Designing a minibinder against a translation initiation inhibitor

How does a binder fit a surface where aromatic and aliphatic side chains lie among amides, glutamates and arginines? Covering the nonpolar groups can also strip water from their polar neighbors, which then need new partners. This is the problem posed by a largely helical site on a translation initiation inhibitor from leotiomyceta.

Target sequence: MSHLQYKSYPGFGEWNFENFHYSSAVRIAPGEQIQISGQGGWTRDDGKVKENLAEEFAQAFENVNYTIKYAGGKGMSAVYKLAVYYAPVTEEALNETVVNLRKWFPDHRPLLTAIGVEKLAAPGMRFEIEAWAHVE

Starting binder, 82 residues: GKREEALFEEVLALNKRVTKYVEETMDRKVIELDFRLSYRIMQYVFEYRGKDGAEEAAEKLLKLAEEIEKEAREVAEEVLAR

Predicted structure:
Amino acid sequence: MSHLQYKSYPGFGEWNFENFHYSSAVRIAPGEQIQISGQGGWTRDDGKVKENLAEEFAQAFENVNYTIKYAGGKGMSAVYKLAVYYAPVTEEALNETVVNLRKWFPDHRPLLTAIGVEKLAAPGMRFEIEAWAHVE
Amino acid sequence: GKREEALFEEVLALNKRVTKYVEETMDRKVIELDFRLSYRIMQYVFEYRGKDGAEEAAEKLLKLAEEIEKEAREVAEEVLAR
Repeated sequence: MSHLQYKSYPGFGEWNFENFHYSSAVRIAPGEQIQISGQGGWTRDDGKVKENLAEEFAQAFENVNYTIKYAGGKGMSAVYKLAVYYAPVTEEALNETVVNLRKWFPDHRPLLTAIGVEKLAAPGMRFEIEAWAHVE
Repeated sequence: GKREEALFEEVLALNKRVTKYVEETMDRKVIELDFRLSYRIMQYVFEYRGKDGAEEAAEKLLKLAEEIEKEAREVAEEVLAR
């Protein structure tokens, strides 16, 4: 991560960094990028969405890691930004997000946008992740 | 007031201790406890701080923070003993 500089502004920015595991901004050195299509909590073989909410969230994060590696990247360690979408936003959904952020990002804290939407594209989906990664 | 501020400062100190247990263990249960406390702190700040009933809300928040810190500490000690 020598060229990625994460910043969190004082006050609420630092509080989010410490308590919700995401940074306010990142400076990115020149280099190749990997962007992926949104990933839901589906089994990759057949597209079935996990019925258990915690399993759906865990599977979505695993799918992000898989997809970045499939594209030739290093996986989650290279992710600098996430956008997450909930249908709906609940305390449980927010909790599962932070659990997975801390699990997948032990050595850095990516950017995060988290938004509630009315519905996601496939039946049964409660969660979807967009991710942006660097190649270094 | 002064009492409300003092109670909230104690809550924040307990929050920092729980977050340290997260950093030391990366244990799912400790992370869940940390999130629950952080979320309730945010609710207190947005909904109660500086308003009617704020001191009573801060007292309830402190009791919750003490319970969470105790539980998180016990889980973290068990995890680190493995």

All structures and effects described here are model predictions, untested by experiment. Each step makes one edit to the parent sequence, the best design so far, and an edit is carried forward only where stated.

Step 1. Q: Binder Glu23, in helix 1, has no lasting contact with the target. What does Glu23Asp do? A: Predicted affinity is about unchanged. The shorter acid only grazes target Arg102 and Arg109, probably too lightly to matter.

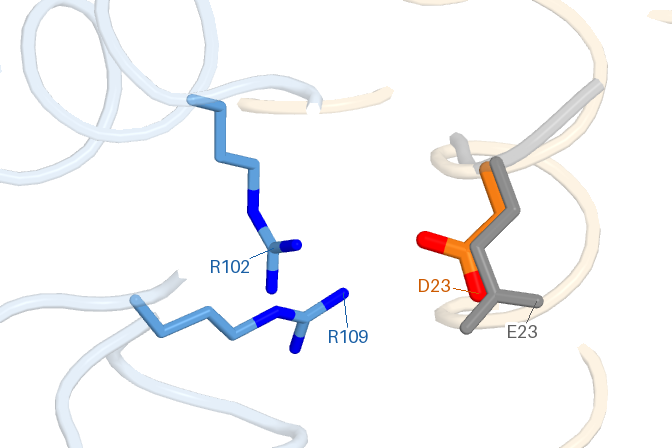
Glu23Asp, with the old side chain gray, the new one orange, and target Arg102 and Arg109 blue. These views use one predicted model apiece and draw its polar contacts as dashes; only those that persist from model to model count as bonds in the text.

Step 2. Q: Binder Arg17, in helix 1, also lacks a steady partner. How does Arg17Lys fare? A: It ranks level with the parent sequence. Lysine keeps the charge and likewise finds no partner. Elsewhere, binder Thr19 gains a hydrogen bond to target Asn19, and binder Glu23 nears the like-charged target Glu18.

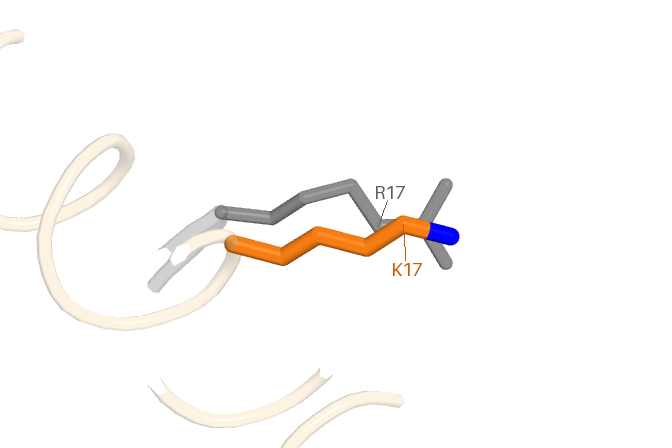
Arg17Lys, with no target residue near enough to draw.

Step 3. Q: Binder Asp34, in helix 2, forms a salt bridge with target Arg102. What follows from Asp34Asn? A: Predicted affinity rises, and the edit is kept. Asparagine hydrogen-bonds to both target Asn19 and Arg102. An amide can donate as well as accept hydrogen bonds, which may suit these neighbors better than a charge does.

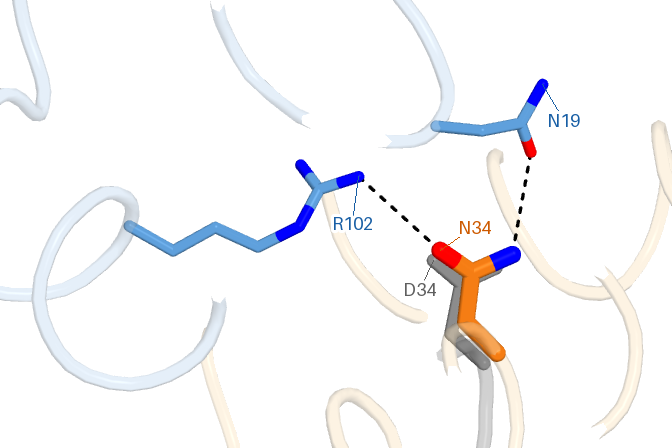
Asp34Asn with target Asn19 and Arg102.

Step 4. Q: Binder Glu23 now brushes target Arg109. What comes of Glu23Phe? A: The predicted effect is neutral. The ring rests against target Glu18 and Arg109, but covering these charged residues apparently earns little.

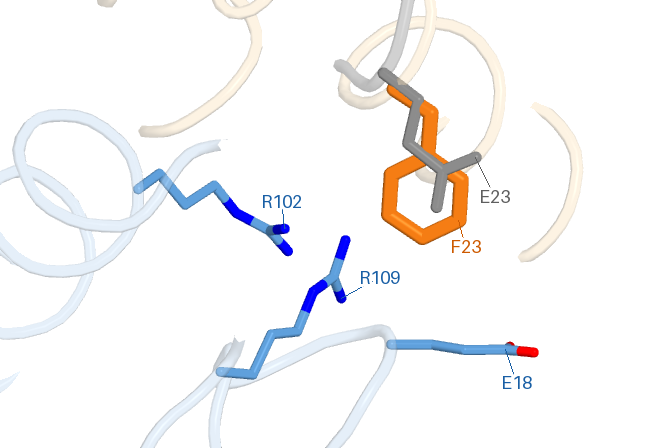
Glu23Phe with target Glu18, Arg102 and Arg109.

Step 5. Q: Binder Val22, in helix 1, lies against target Arg102. How does Val22Tyr compare? A: It ranks lower. Tyrosine meets the same arginine, so the contacts alone do not explain the loss; the ring may be too bulky here.

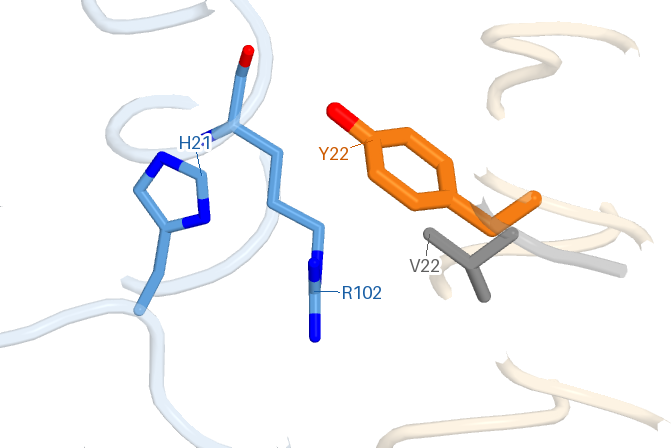
Val22Tyr with target His21 and Arg102.

Step 6. Q: Glu23Leu replaces the binder acid that skims target Arg109 with an aliphatic group. What happens? A: The ranking hardly moves. Leucine makes only glancing contact with target Arg102 and Arg109, suggesting that little of it is buried.

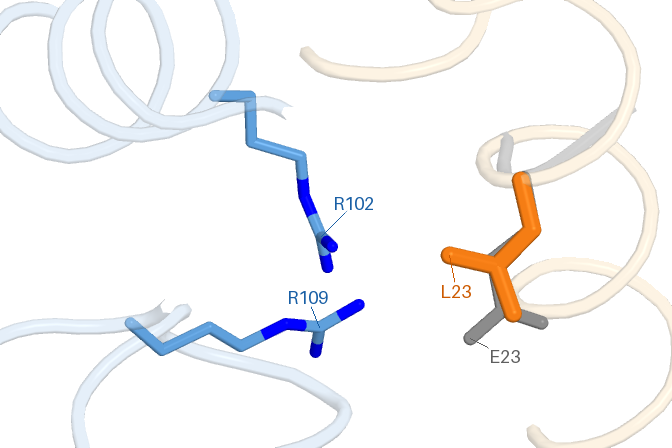
Glu23Leu with target Arg102 and Arg109.

Step 7. Q: Binder Ile31, in helix 2, sits against target Val99 and Arg102. What does Ile31Thr do? A: It comes out even in the prediction. Threonine retains both contacts and adds target Val98. Its branched shape and methyl group may stand in for isoleucine.

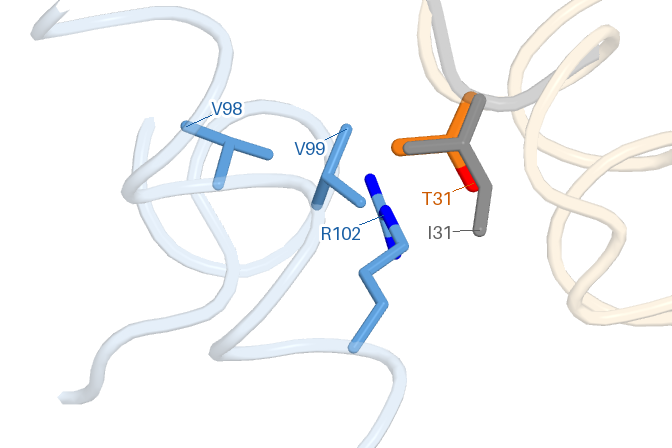
Ile31Thr with target Val98, Val99 and Arg102.

Step 8. Q: Binder Asn34 hydrogen-bonds to target Asn19 and Arg102. What is the effect of Asn34Trp? A: Predicted affinity falls sharply. The binder can no longer be placed reliably, so its new contacts are unknown. Plausibly the large indole cannot fit this polar space.

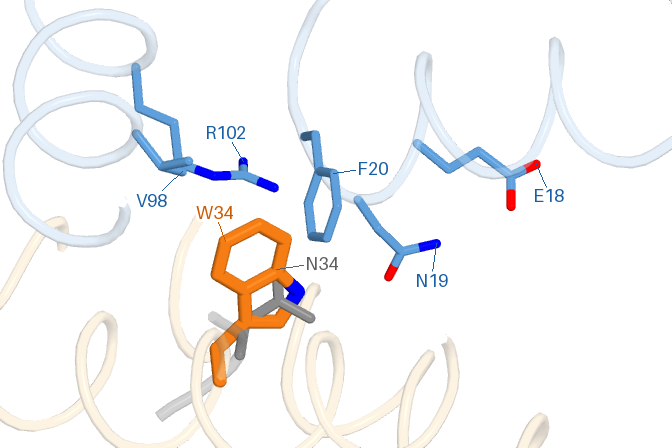
Asn34Trp with target Glu18, Asn19, Phe20, Val98 and Arg102.

Step 9. Q: Binder Glu23 still just reaches target Arg109. Where does Glu23Ser rank? A: It roughly ties with the parent sequence. Serine makes no persistent contact. With acidic, aromatic, aliphatic and small polar replacements all tolerated, this position appears peripheral.

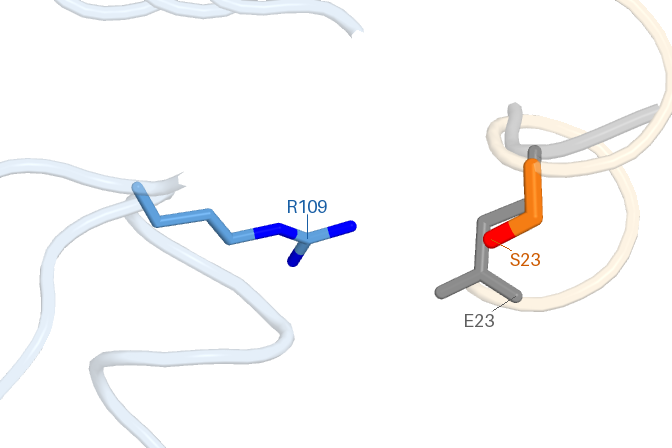
Glu23Ser with target Arg109.

Step 10. Q: Binder Thr19, in helix 1, hydrogen-bonds to target Asn19. What happens when Thr19Val swaps its hydroxyl for a methyl? A: The design comes out ahead in the prediction and becomes the parent sequence. Valine leans on target Glu18. Binder Asn15 gains a hydrogen bond to target Trp15 and binder Phe35 reaches target Glu91, while binder Asn34 loses its bond to target Arg102. Nonpolar packing, a small shift in seating, or both may be responsible.

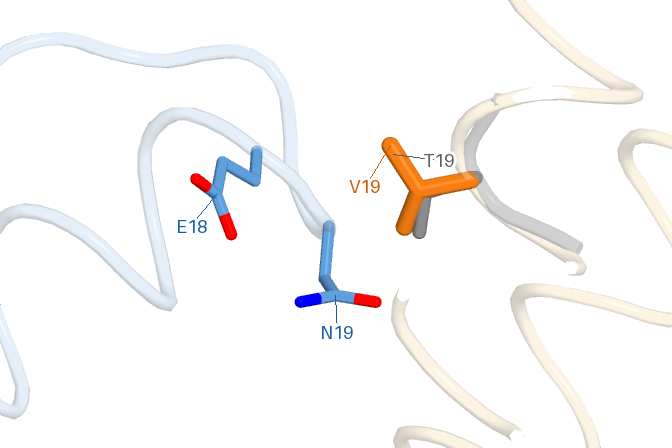
Thr19Val with target Glu18 and Asn19.

Step 11. Q: Binder Met26, in the loop between helices 1 and 2, rests on target Arg102. How does Met26Asn fare? A: Predicted affinity holds steady. Asparagine scarcely reaches that arginine, but binder Glu23 gains a salt bridge to it, perhaps compensating.

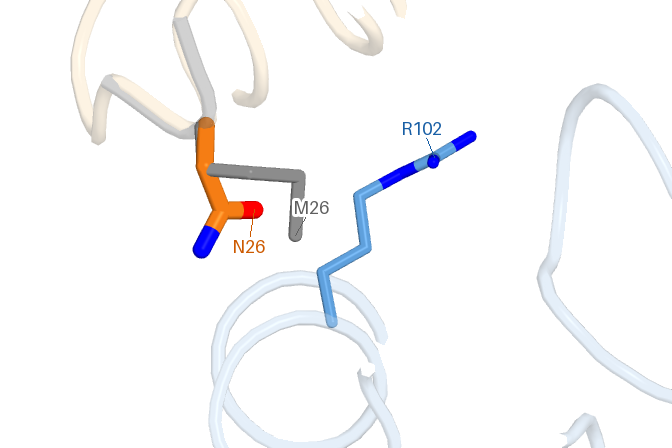
Met26Asn with target Arg102.

Step 12. Q: Binder Ile31 contacts target Val99 and Arg102. What does Ile31Asn bring? A: The predicted effect is negative. Asparagine touches both residues and even hydrogen-bonds to the arginine. Since threonine is tolerated, the likely shortfall is the loss of a beta-branched, partly nonpolar shape.

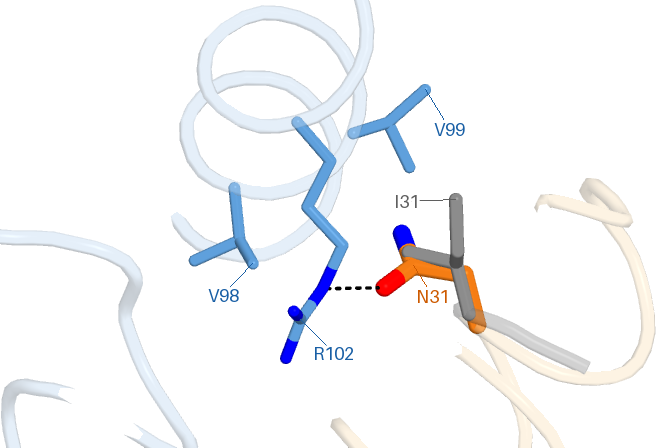
Ile31Asn with target Val98, Val99 and Arg102.

Step 13. Q: Binder Arg36, in helix 2, has no regular target partner. What follows from Arg36Lys? A: The two designs rank alike. Lysine preserves the charge and also stays unengaged. Binder Phe35 loses its contact with target Glu91, which seems dispensable.

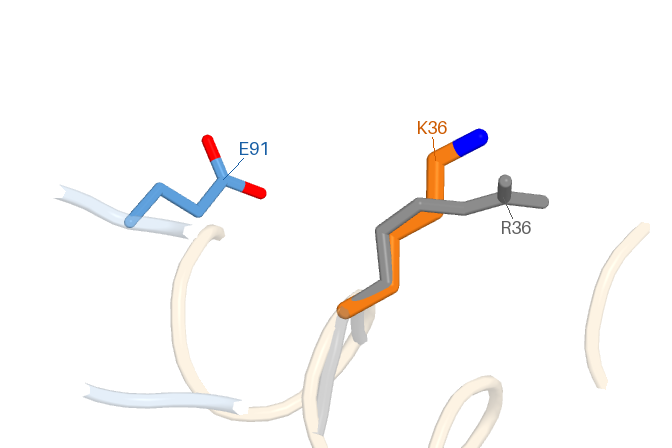
Arg36Lys with target Glu91.

Step 14. Q: Binder Ser38, in helix 2, touches target Trp15, Asn19 and Phe20 and hydrogen-bonds to that asparagine. How does Ser38Leu compare? A: It ranks far lower. Leucine meets the same residues without the hydrogen bond. Binder Asn15 also loses its bond to target Trp15, and binder Met42 parts from target Phe20, suggesting that the extra bulk wedges the surfaces apart.

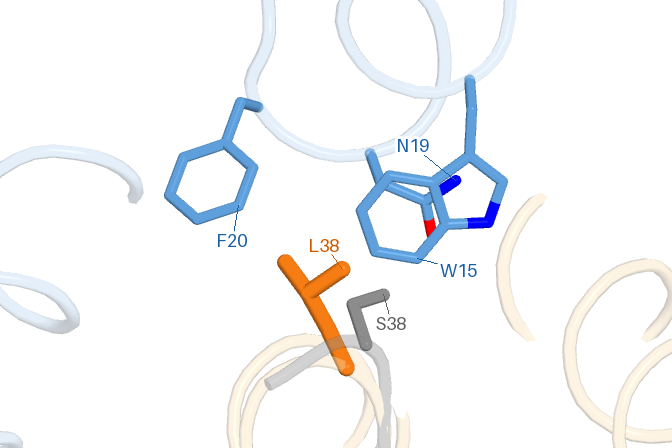
Ser38Leu with target Trp15, Asn19 and Phe20.

Step 15. Q: Binder Met42, in helix 2, lies against target Phe12, Trp15 and Phe20. What does Met42Glu do? A: Predicted affinity stays about the same. Glutamate keeps these contacts and hydrogen-bonds to target Trp15, while binder Asn15 trades its bond to that ring for simple packing. The new bond may offset the cost of placing a charge among aromatics.

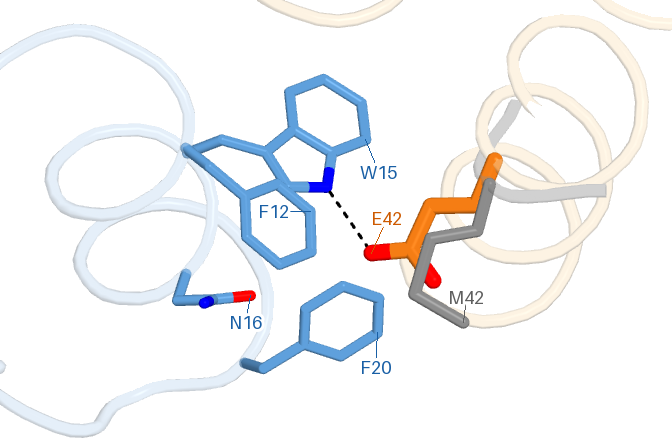
Met42Glu with target Phe12, Trp15, Asn16 and Phe20.

Step 16. Q: Binder Ile41, in helix 2, leans on target Trp15. What comes of Ile41Ala? A: The predicted effect is negligible. Alanine still touches the ring, and binder Leu12 joins it, possibly making up for the lost bulk. Binder Asn34 regains its hydrogen bond to target Arg102, while binder Ser38 loses its own to target Asn19.

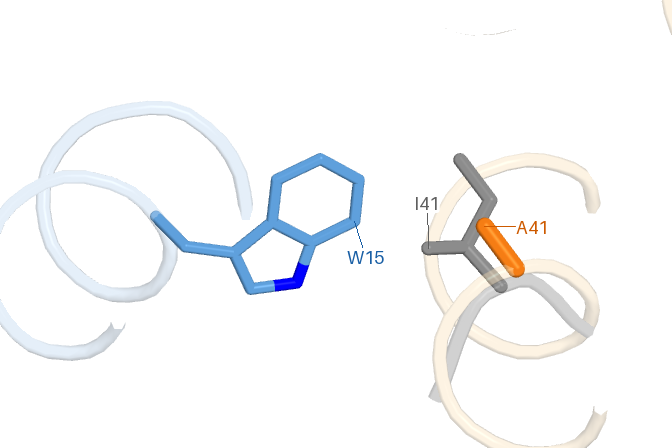
Ile41Ala with target Trp15.

Step 17. Q: Binder Glu32, in helix 2, sits near target Glu96. What is the effect of Glu32Asp? A: The design ranks higher, and the edit is carried forward. Aspartate hydrogen-bonds to target Asn95 and is no longer close to the target glutamate. The shorter chain probably both eases repulsion and aligns with the amide.

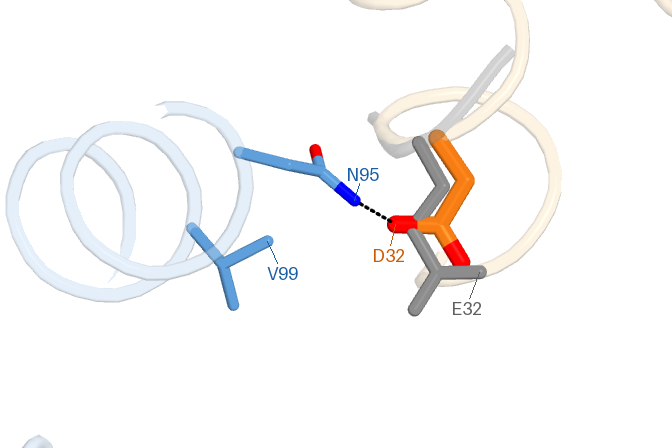
Glu32Asp with target Asn95 and Val99.

Step 18. Q: Binder Val22 rests against target Arg102. How does Val22Glu fare? A: It comes out far behind in the prediction. Glutamate keeps the contact and adds a salt bridge, but binder Glu23 loses a salt bridge with target Arg109, and binder Asn34 its hydrogen bond to target Asn19. Taken with the tyrosine result, this suggests that a compact nonpolar group best seats helix 1.

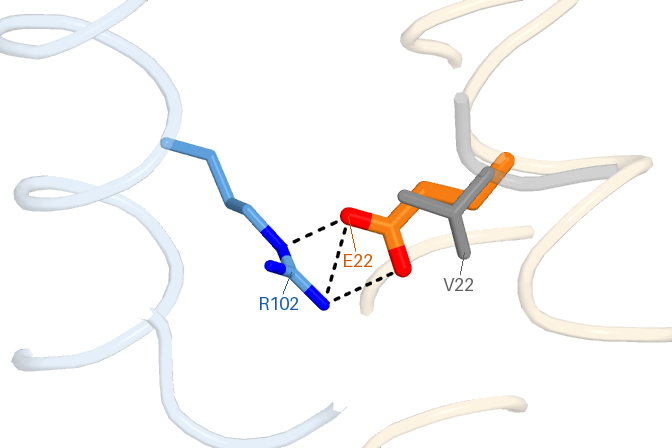
Val22Glu with target Arg102.

The best design carries Asp34Asn, Thr19Val and Glu32Asp. It ranks far higher than the start, and its interface is predicted with confidence.

Final binder: GKREEALFEEVLALNKRVVKYVEETMDRKVIDLNFRLSYRIMQYVFEYRGKDGAEEAAEKLLKLAEEIEKEAREVAEEVLAR

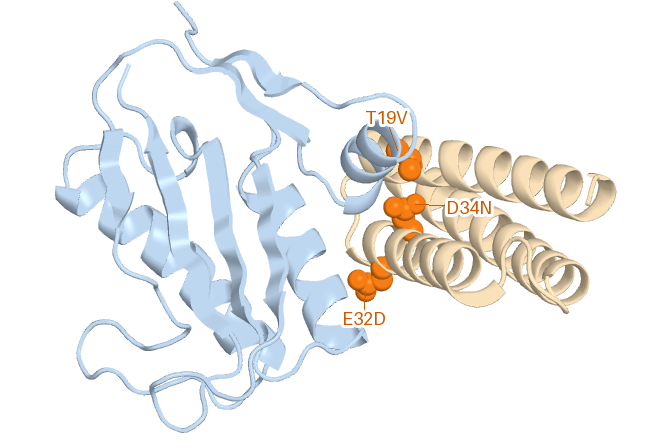
The final complex, with the target pale blue, the binder pale orange and side chains that differ from the start as orange spheres.

What does this target want? The predictions favor short polar side chains at three positions on binder helix 2: Asn34 and Ser38 bonding to target Asn19, and Asp32 bonding to target Asn95. They also favor compact or branched nonpolar groups, with binder Val19 against target Glu18, and binder Val22 and Ile31 against target Arg102. Threonine serves about equally at 31.

In the modelled interface, binder Phe35 covers target Phe20, Leu94, Asn95 and Val98, with binder Tyr39 alongside, and binder Asn15 bonds to target Trp15 and Asn19. Binder Lys16, Arg28 and Arg40 pair with target Glu18, Glu96 and Glu91, respectively. No step edits these binder residues, so their importance is inferred from contacts alone. Binder positions 17, 23, 26, 36, 41 and 42 tolerate the replacements tried.

The predictions argue against bulk at binder positions 22, 34 and 38, an acid at 22 or 34, an amide at 31, and the longer acid at 32. Around target Arg102 especially, they appear to favor a side chain that fits over one that merely adds a salt bridge or hydrogen bond.